# Fitting a minibinder to an acidic helical surface

A protein surface that mixes carboxylates with nonpolar side chains poses an awkward problem. Covering the nonpolar parts is favorable, but any acid covered along with them loses water and needs new hydrogen-bond partners. The target here, a DUF2853 domain-containing protein from Rhodobacterales, presented such a surface to a helical minibinder of 74 residues.

Target sequence: MPKRNVLIARYAADLREKCGIEPDMDLLTEVTIAVGPAIYHSETAIVSAETQGELAKIKNNFLIRKLGLPDGPELMEAIDAAIETYGRSEPQKYRAVLYYMLVREFGKESLYA

Starting binder: MSIEDLSAEELRRRLKEGKPLGLLGILRFRRLLIERGDFEGIEEIRRRAEEAGISPEEFRRAVEVYLERYRRAQ

A model of the two together, with the target as the first chain:
Amino acid sequence: MPKRNVLIARYAADLREKCGIEPDMDLLTEVTIAVGPAIYHSETAIVSAETQGELAKIKNNFLIRKLGLPDGPELMEAIDAAIETYGRSEPQKYRAVLYYMLVREFGKESLYA
Amino acid sequence: MSIEDLSAEELRRRLKEGKPLGLLGILRFRRLLIERGDFEGIEEIRRRAEEAGISPEEFRRAVEVYLERYRRAQ
């Protein structure tokens, strides 16, 4: 398995090169740690954006439960916007990269300080 | 109707009158206003990006990434 710091470097490259975002490396590191062991297996590290159930799990388990956001239409709208920013045709959308964008979108960086 | 279908004038109106935008909203409005060639809208979204703490370099890089993707889709 690649070490976590190698994976974080890949996520930073995706943010810069595919999303056009300069990552805060401390934040990216903490978000990656919070995703946990899922980062080490492709079937859990990569989000299947075509599966509506998977996106709903991001809303419920991450945005609502972890970030403490109230449910509302803006949650799925932000997830869709993150997918668009990554590139809808991008085959390997990393969970940590999407989560990083969502933490910044909703201003929840303090949970990761 | 999604914001993808809106005219440049309607996009500018929503940008000026809308709630504060996060990073992703700013990048999306910038893309759409560039596609419509709306100089006034581009300047307004740049101002909103500065208010949101998005650096000029980050703002420019996002445009470059989008334009590269757009050229390939042509």

All structures and outcomes were computed rather than measured, with each effect judged by comparing predicted interfaces. Each step made one or more changes to the template, meaning the best design up to that point, and was ranked against it.

## The start of helix 2 and the flanking helix 4

The first change, L23P, was expected to hurt. At the start of binder helix 2, L23 had rested against target I21 and hydrogen-bonded through its backbone to target E105. The variant could not be placed reliably, but proline lacks an amide hydrogen, so it probably gave up that bond along with leucine's fit.

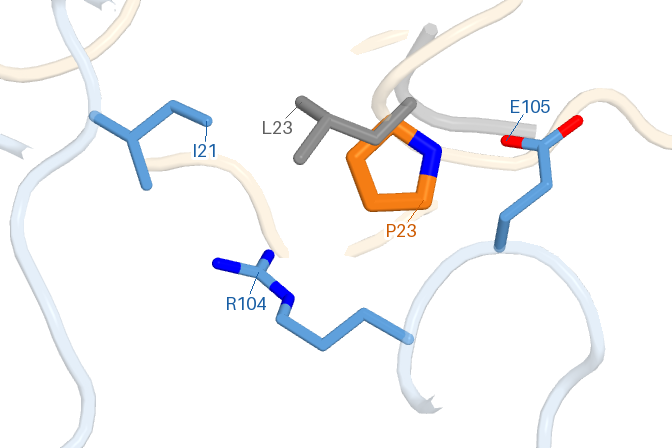
L23P beside target I21, R104 and E105, with the old side chain in gray, the new one in orange and target residues in blue. Only one of the repeated predictions is pictured each time, with dashes for its possible hydrogen bonds; a bond that most other predictions lack is treated as absent in the text.

L23S was also expected to hurt, and its position on the target was uncertain. Serine keeps the backbone NH but is too small and polar to replace leucine against target I21. This suggested that the side chain mattered in its own right.

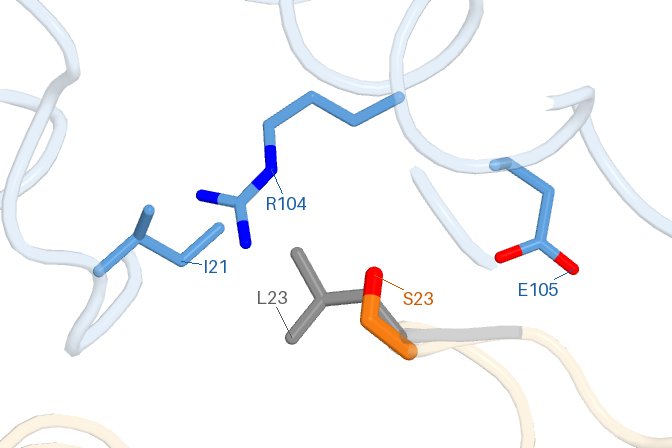
L23S with target I21, R104 and E105.

In the preceding loop, G22P was predicted to hurt. Binder G22 had only grazed target E105, and no dependable complex emerged with proline. Glycine can adopt backbone angles that other residues resist, which may have mattered at this entrance to the helix.

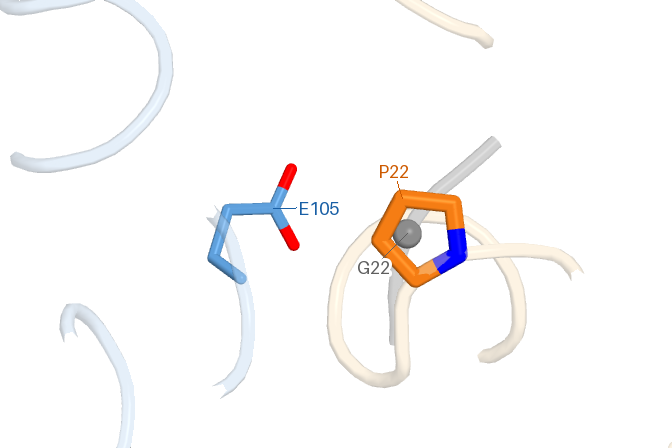
G22P next to target E105.

P56V, in binder helix 4, was expected to make little difference, and the template stayed as it was. The proline had no consistent contact with the target, which fitted a neutral result, although the valine variant's placement was uncertain.

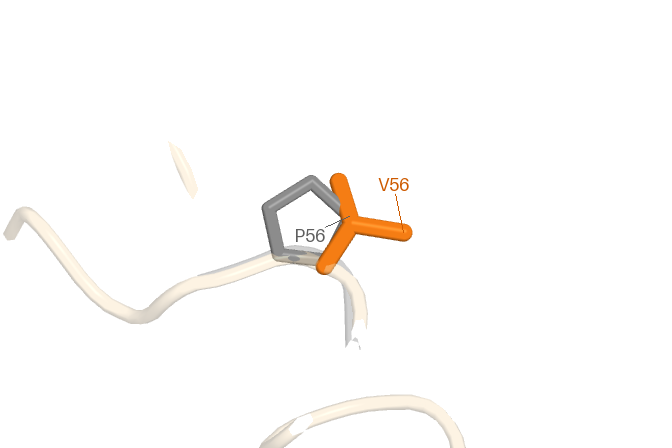
P56V, with no target residue near enough to show.

Together, G22P+R61L were expected to hurt. Binder R61, in helix 4, had lain against target G20, and the pair gave no trustworthy arrangement to compare. Since G22P was unfavorable alone, this step said little about R61L.

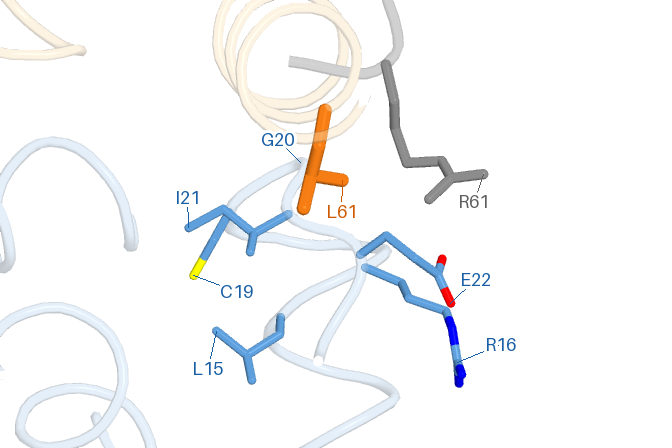
R61L laid onto the template's pose, near target C19, G20, I21 and E22.

## Helix 2 and the nonpolar patch

The prediction for L24P was that it would hurt. Binder L24 had nestled among target A81, A82, T85, M101 and E105, with its backbone bonded to E105. The variant's contacts were unresolved, but proline would be expected to fill less of this patch and could not donate the hydrogen bond.

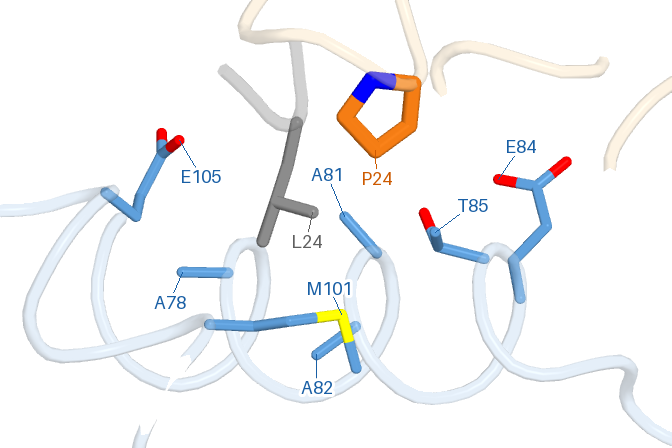
L24P overlaid on the template's pose, among target A81, A82, T85, M101 and E105.

L24F was expected to help greatly, and it became the template. The phenylalanine kept the contacts with target A81, T85, M101 and E105, exchanged A82 for I21, and preserved the backbone bond. Binder G22 and G25 now also bonded to target E105, so four consecutive backbone positions engaged one glutamate, and binder R14 gained a salt bridge to target E77.

In return, binder L23, E58 and A62 lost their respective contacts with target I21, R104 and G20. The larger ring plausibly seated the helix better over E105. The first turn of a helix has free NH groups and a partial positive charge, both well suited to a carboxylate.

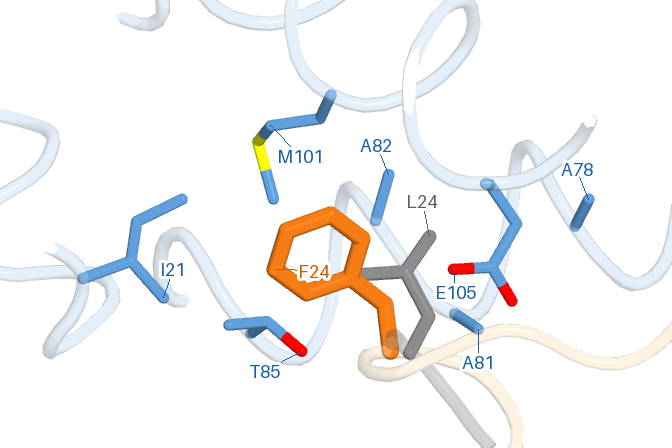
L24F among target I21, A81, T85, M101 and E105.

On this template, L23W was expected to hurt badly. Binder L23 now contributed just its backbone bond to target E105, and the tryptophan variant found no clear seating. The indole may have been too bulky. With proline and serine also unfavorable, the position seemed to prefer a medium-sized nonpolar residue.

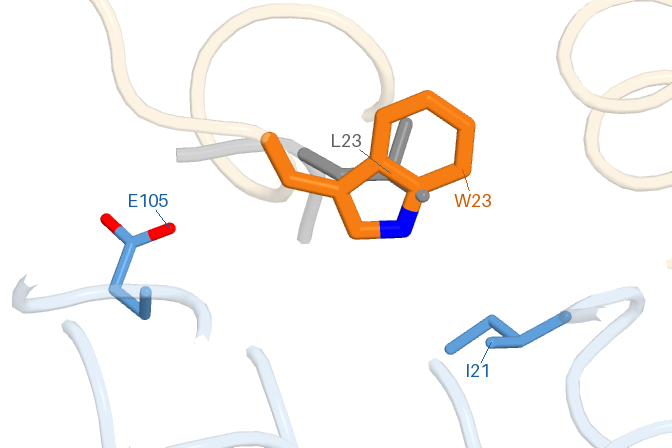
L23W beside target I21 and E105.

## The charged rim

R14M+R69Y was predicted to hurt severely. In binder helix 1, R14 had paired with target E77. In helix 4, R69 had paired with target E90, touched K18 and hydrogen-bonded to the backbones of K18 and Y86. No reliable complex was obtained. Removing two positive charges facing an acidic surface was a likely cause, though their shares could not be separated.

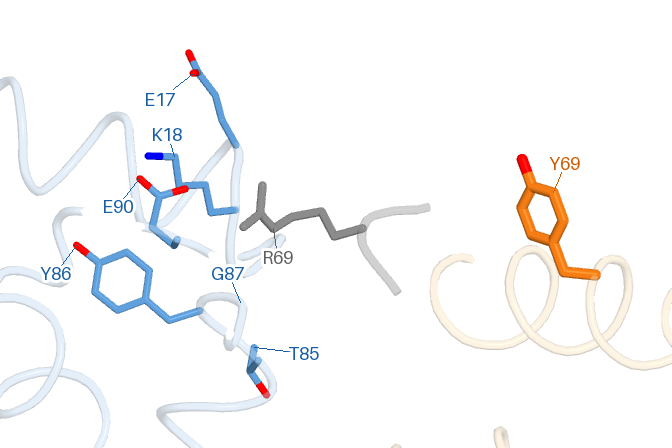
R69Y laid onto the template's pose, near target K18, Y86 and E90.

The single change R14I was expected to hurt. Isoleucine made no lasting target contact, so the salt bridge to target E77 disappeared, and new packing of binder R31 against target E84 did not compensate. Arginine's reach and charge both appeared useful here.

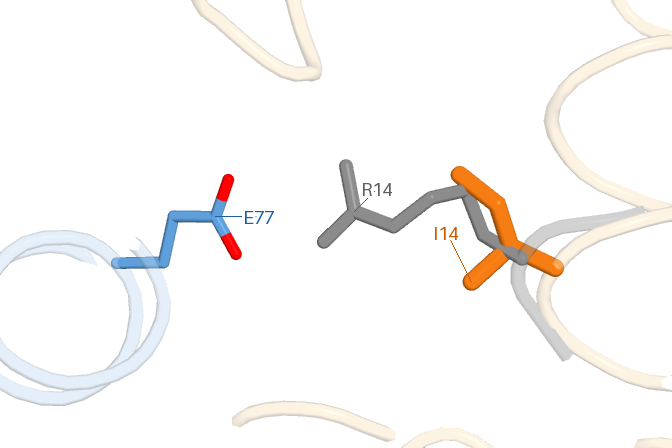
R14I with target E77.

## The turn into helix 2

A large penalty came with G22H+V65L, which was expected to hurt and left the binder's placement unclear. Binder G22 had bonded to target E105, while V65 in helix 4 had covered target K18, C19 and G20. Both replacements added bulk at close contacts, and either could have been responsible.

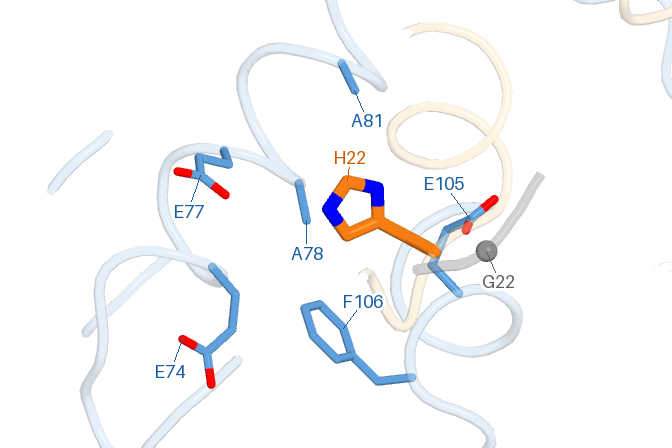
G22H near target E77, A78, A81, E105 and F106.

G22A alone was expected to hurt a great deal. Adding just a methyl group where the binder backbone had met target E105 left no convincing complex. Every variant that replaced this glycine had fared worse, suggesting that the turn needed either its backbone freedom or its lack of a side chain.

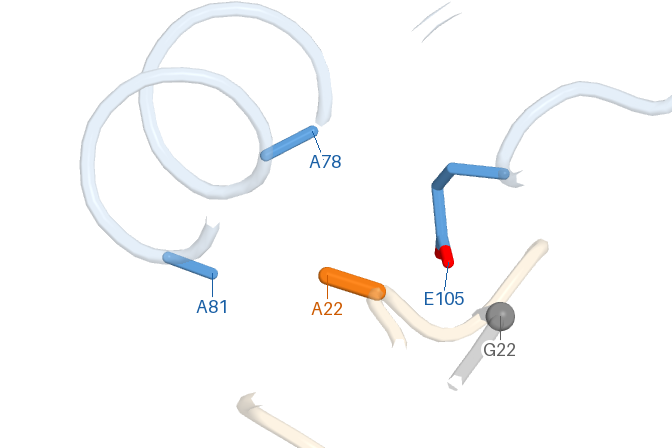
G22A beside target A78, A81 and E105.

## Behind the contact surface

I45A, in binder helix 3, was expected to help and was carried forward. Neither residue touched the target consistently. Elsewhere, binder I3 gained contact with target E77 and binder E58 regained its salt bridge to target R104, while binder R28 stopped packing against target D80. The smaller side chain may have let the helices settle differently, but the contacts offered no direct explanation.

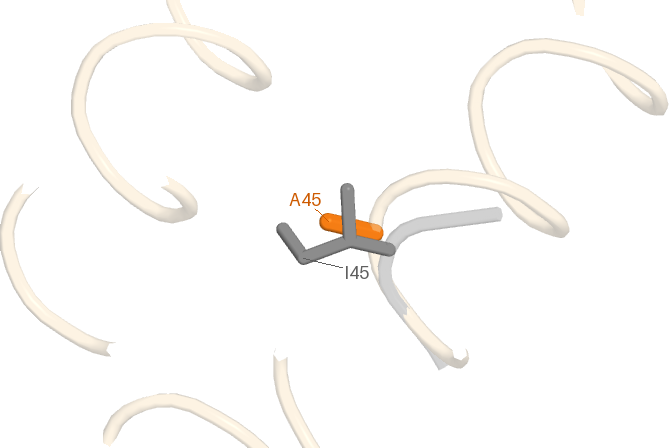
I45A, with no target residue within drawing distance.

R60Q was expected neither to help nor to hurt, and it was not kept. At this helix 4 position, neither arginine nor glutamine engaged the target in a sustained way.

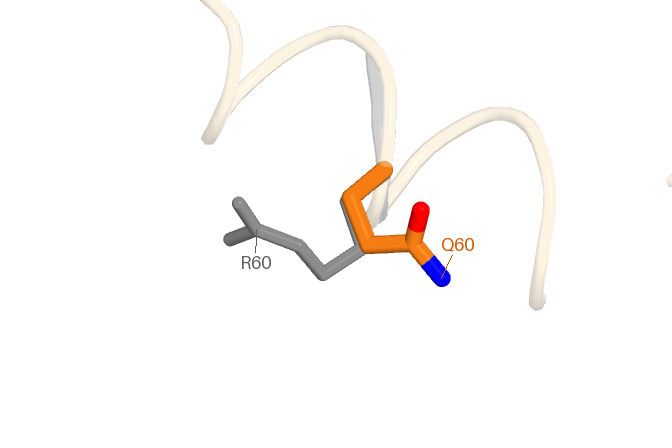
R60Q, with no target residue close enough to appear.

In helix 2, R30L was predicted to hurt greatly, although neither side chain held a target contact. Binder I3 and R14 lost their interactions with target E77, and binder P20 left target F106. Binder L23, L27 and R31 instead picked up target R104, I21 and E84, respectively. The pattern suggested a shift across the surface, though the contacts did not reveal why this change would cause one.

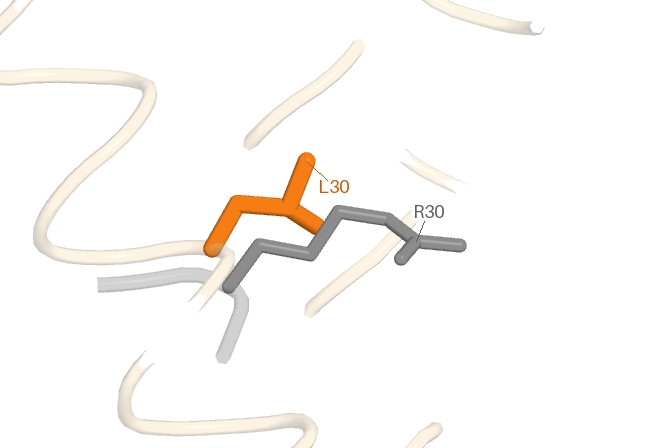
R30L with the old binder laid onto the new pose and no target residue near enough to draw.

## The loop and helices around the central patch

P20Y+Y66F was expected to help, and both changes entered the template. In the binder loop, P20 had touched only target F106, whereas tyrosine also reached L69 and E74. In helix 4, phenylalanine gave up Y66's hydrogen bond to target E84 but lay against both E84 and T85. Binder R28 regained its packing against target D80, and binder E58 lost its bridge to target R104. Broader packing at either changed position could have accounted for the gain.

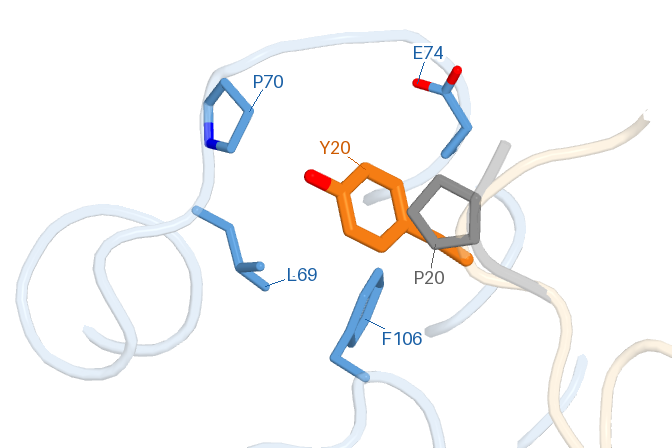
P20Y with target L69, P70, E74 and F106.

Y20N was expected to hurt. Asparagine retained the contact with target F106 but lost L69 and E74, which supported a role for the ring's broad surface. It did not establish how much Y66F had contributed in the previous step.

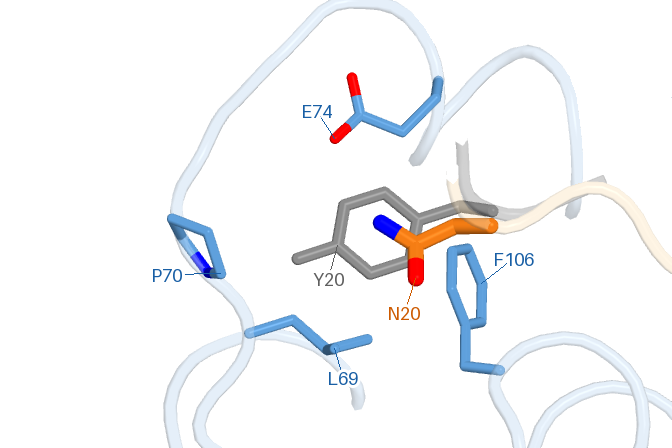
Y20N facing target L69, P70, E74 and F106.

With G25Y, the change was expected to hurt severely. Binder G25, in the first turn of helix 2, had supplied one of the backbone bonds to target E105. The variant had no well-defined placement, plausibly because a large ring blocked the close approach those bonds required.

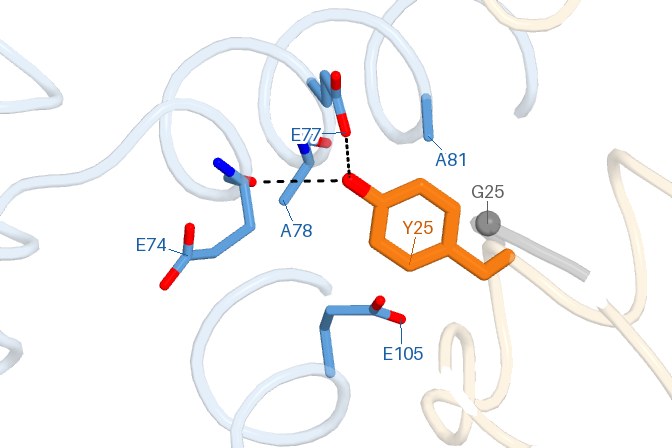
G25Y near target E77, A78, A81 and E105.

## The whole interface

The best design carried P20Y+L24F+I45A+Y66F. It ranked far above the start, and its interface was predicted with confidence.

Final binder: MSIEDLSAEELRRRLKEGKYLGLFGILRFRRLLIERGDFEGIEEARRRAEEAGISPEEFRRAVEVFLERYRRAQ

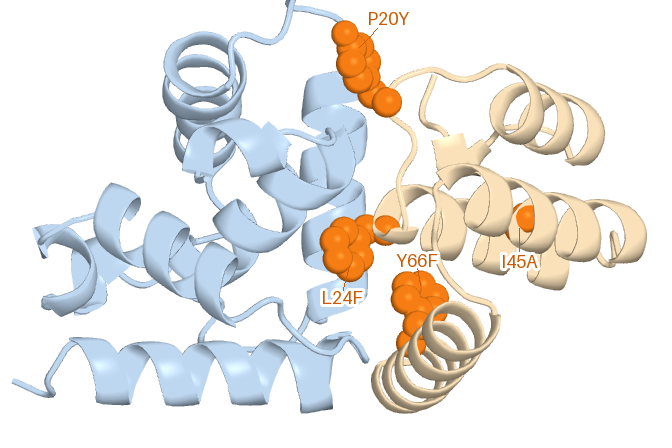
The final complex, with the target in pale blue, the binder in pale orange and side chains that differ from the start as orange spheres.

The predictions favored a binder that presented the start of a helix to target E105, with backbone hydrogen bonds from positions 22 through 25. That arrangement did best with glycine at 22 and 25, leucine at 23, and phenylalanine at 24 against target I21, A81, T85 and M101. Around it, the preferred design placed aromatic rings at 20 and 66 and a compact valine at 65.

At the rim, the predictions favored arginine at binder position 14, opposite target E77. The final model also paired binder R28 with target D80 and E84, R31 with target E84, and R69 with target E90, though none of these three was changed alone. The changes to avoid were proline at positions 22 to 24, side chains on either glycine, a much smaller or larger residue at 23, and loss of the charge at 14. Away from the contact surface, the predictions preferred alanine to isoleucine at 45 and arginine to leucine at 30.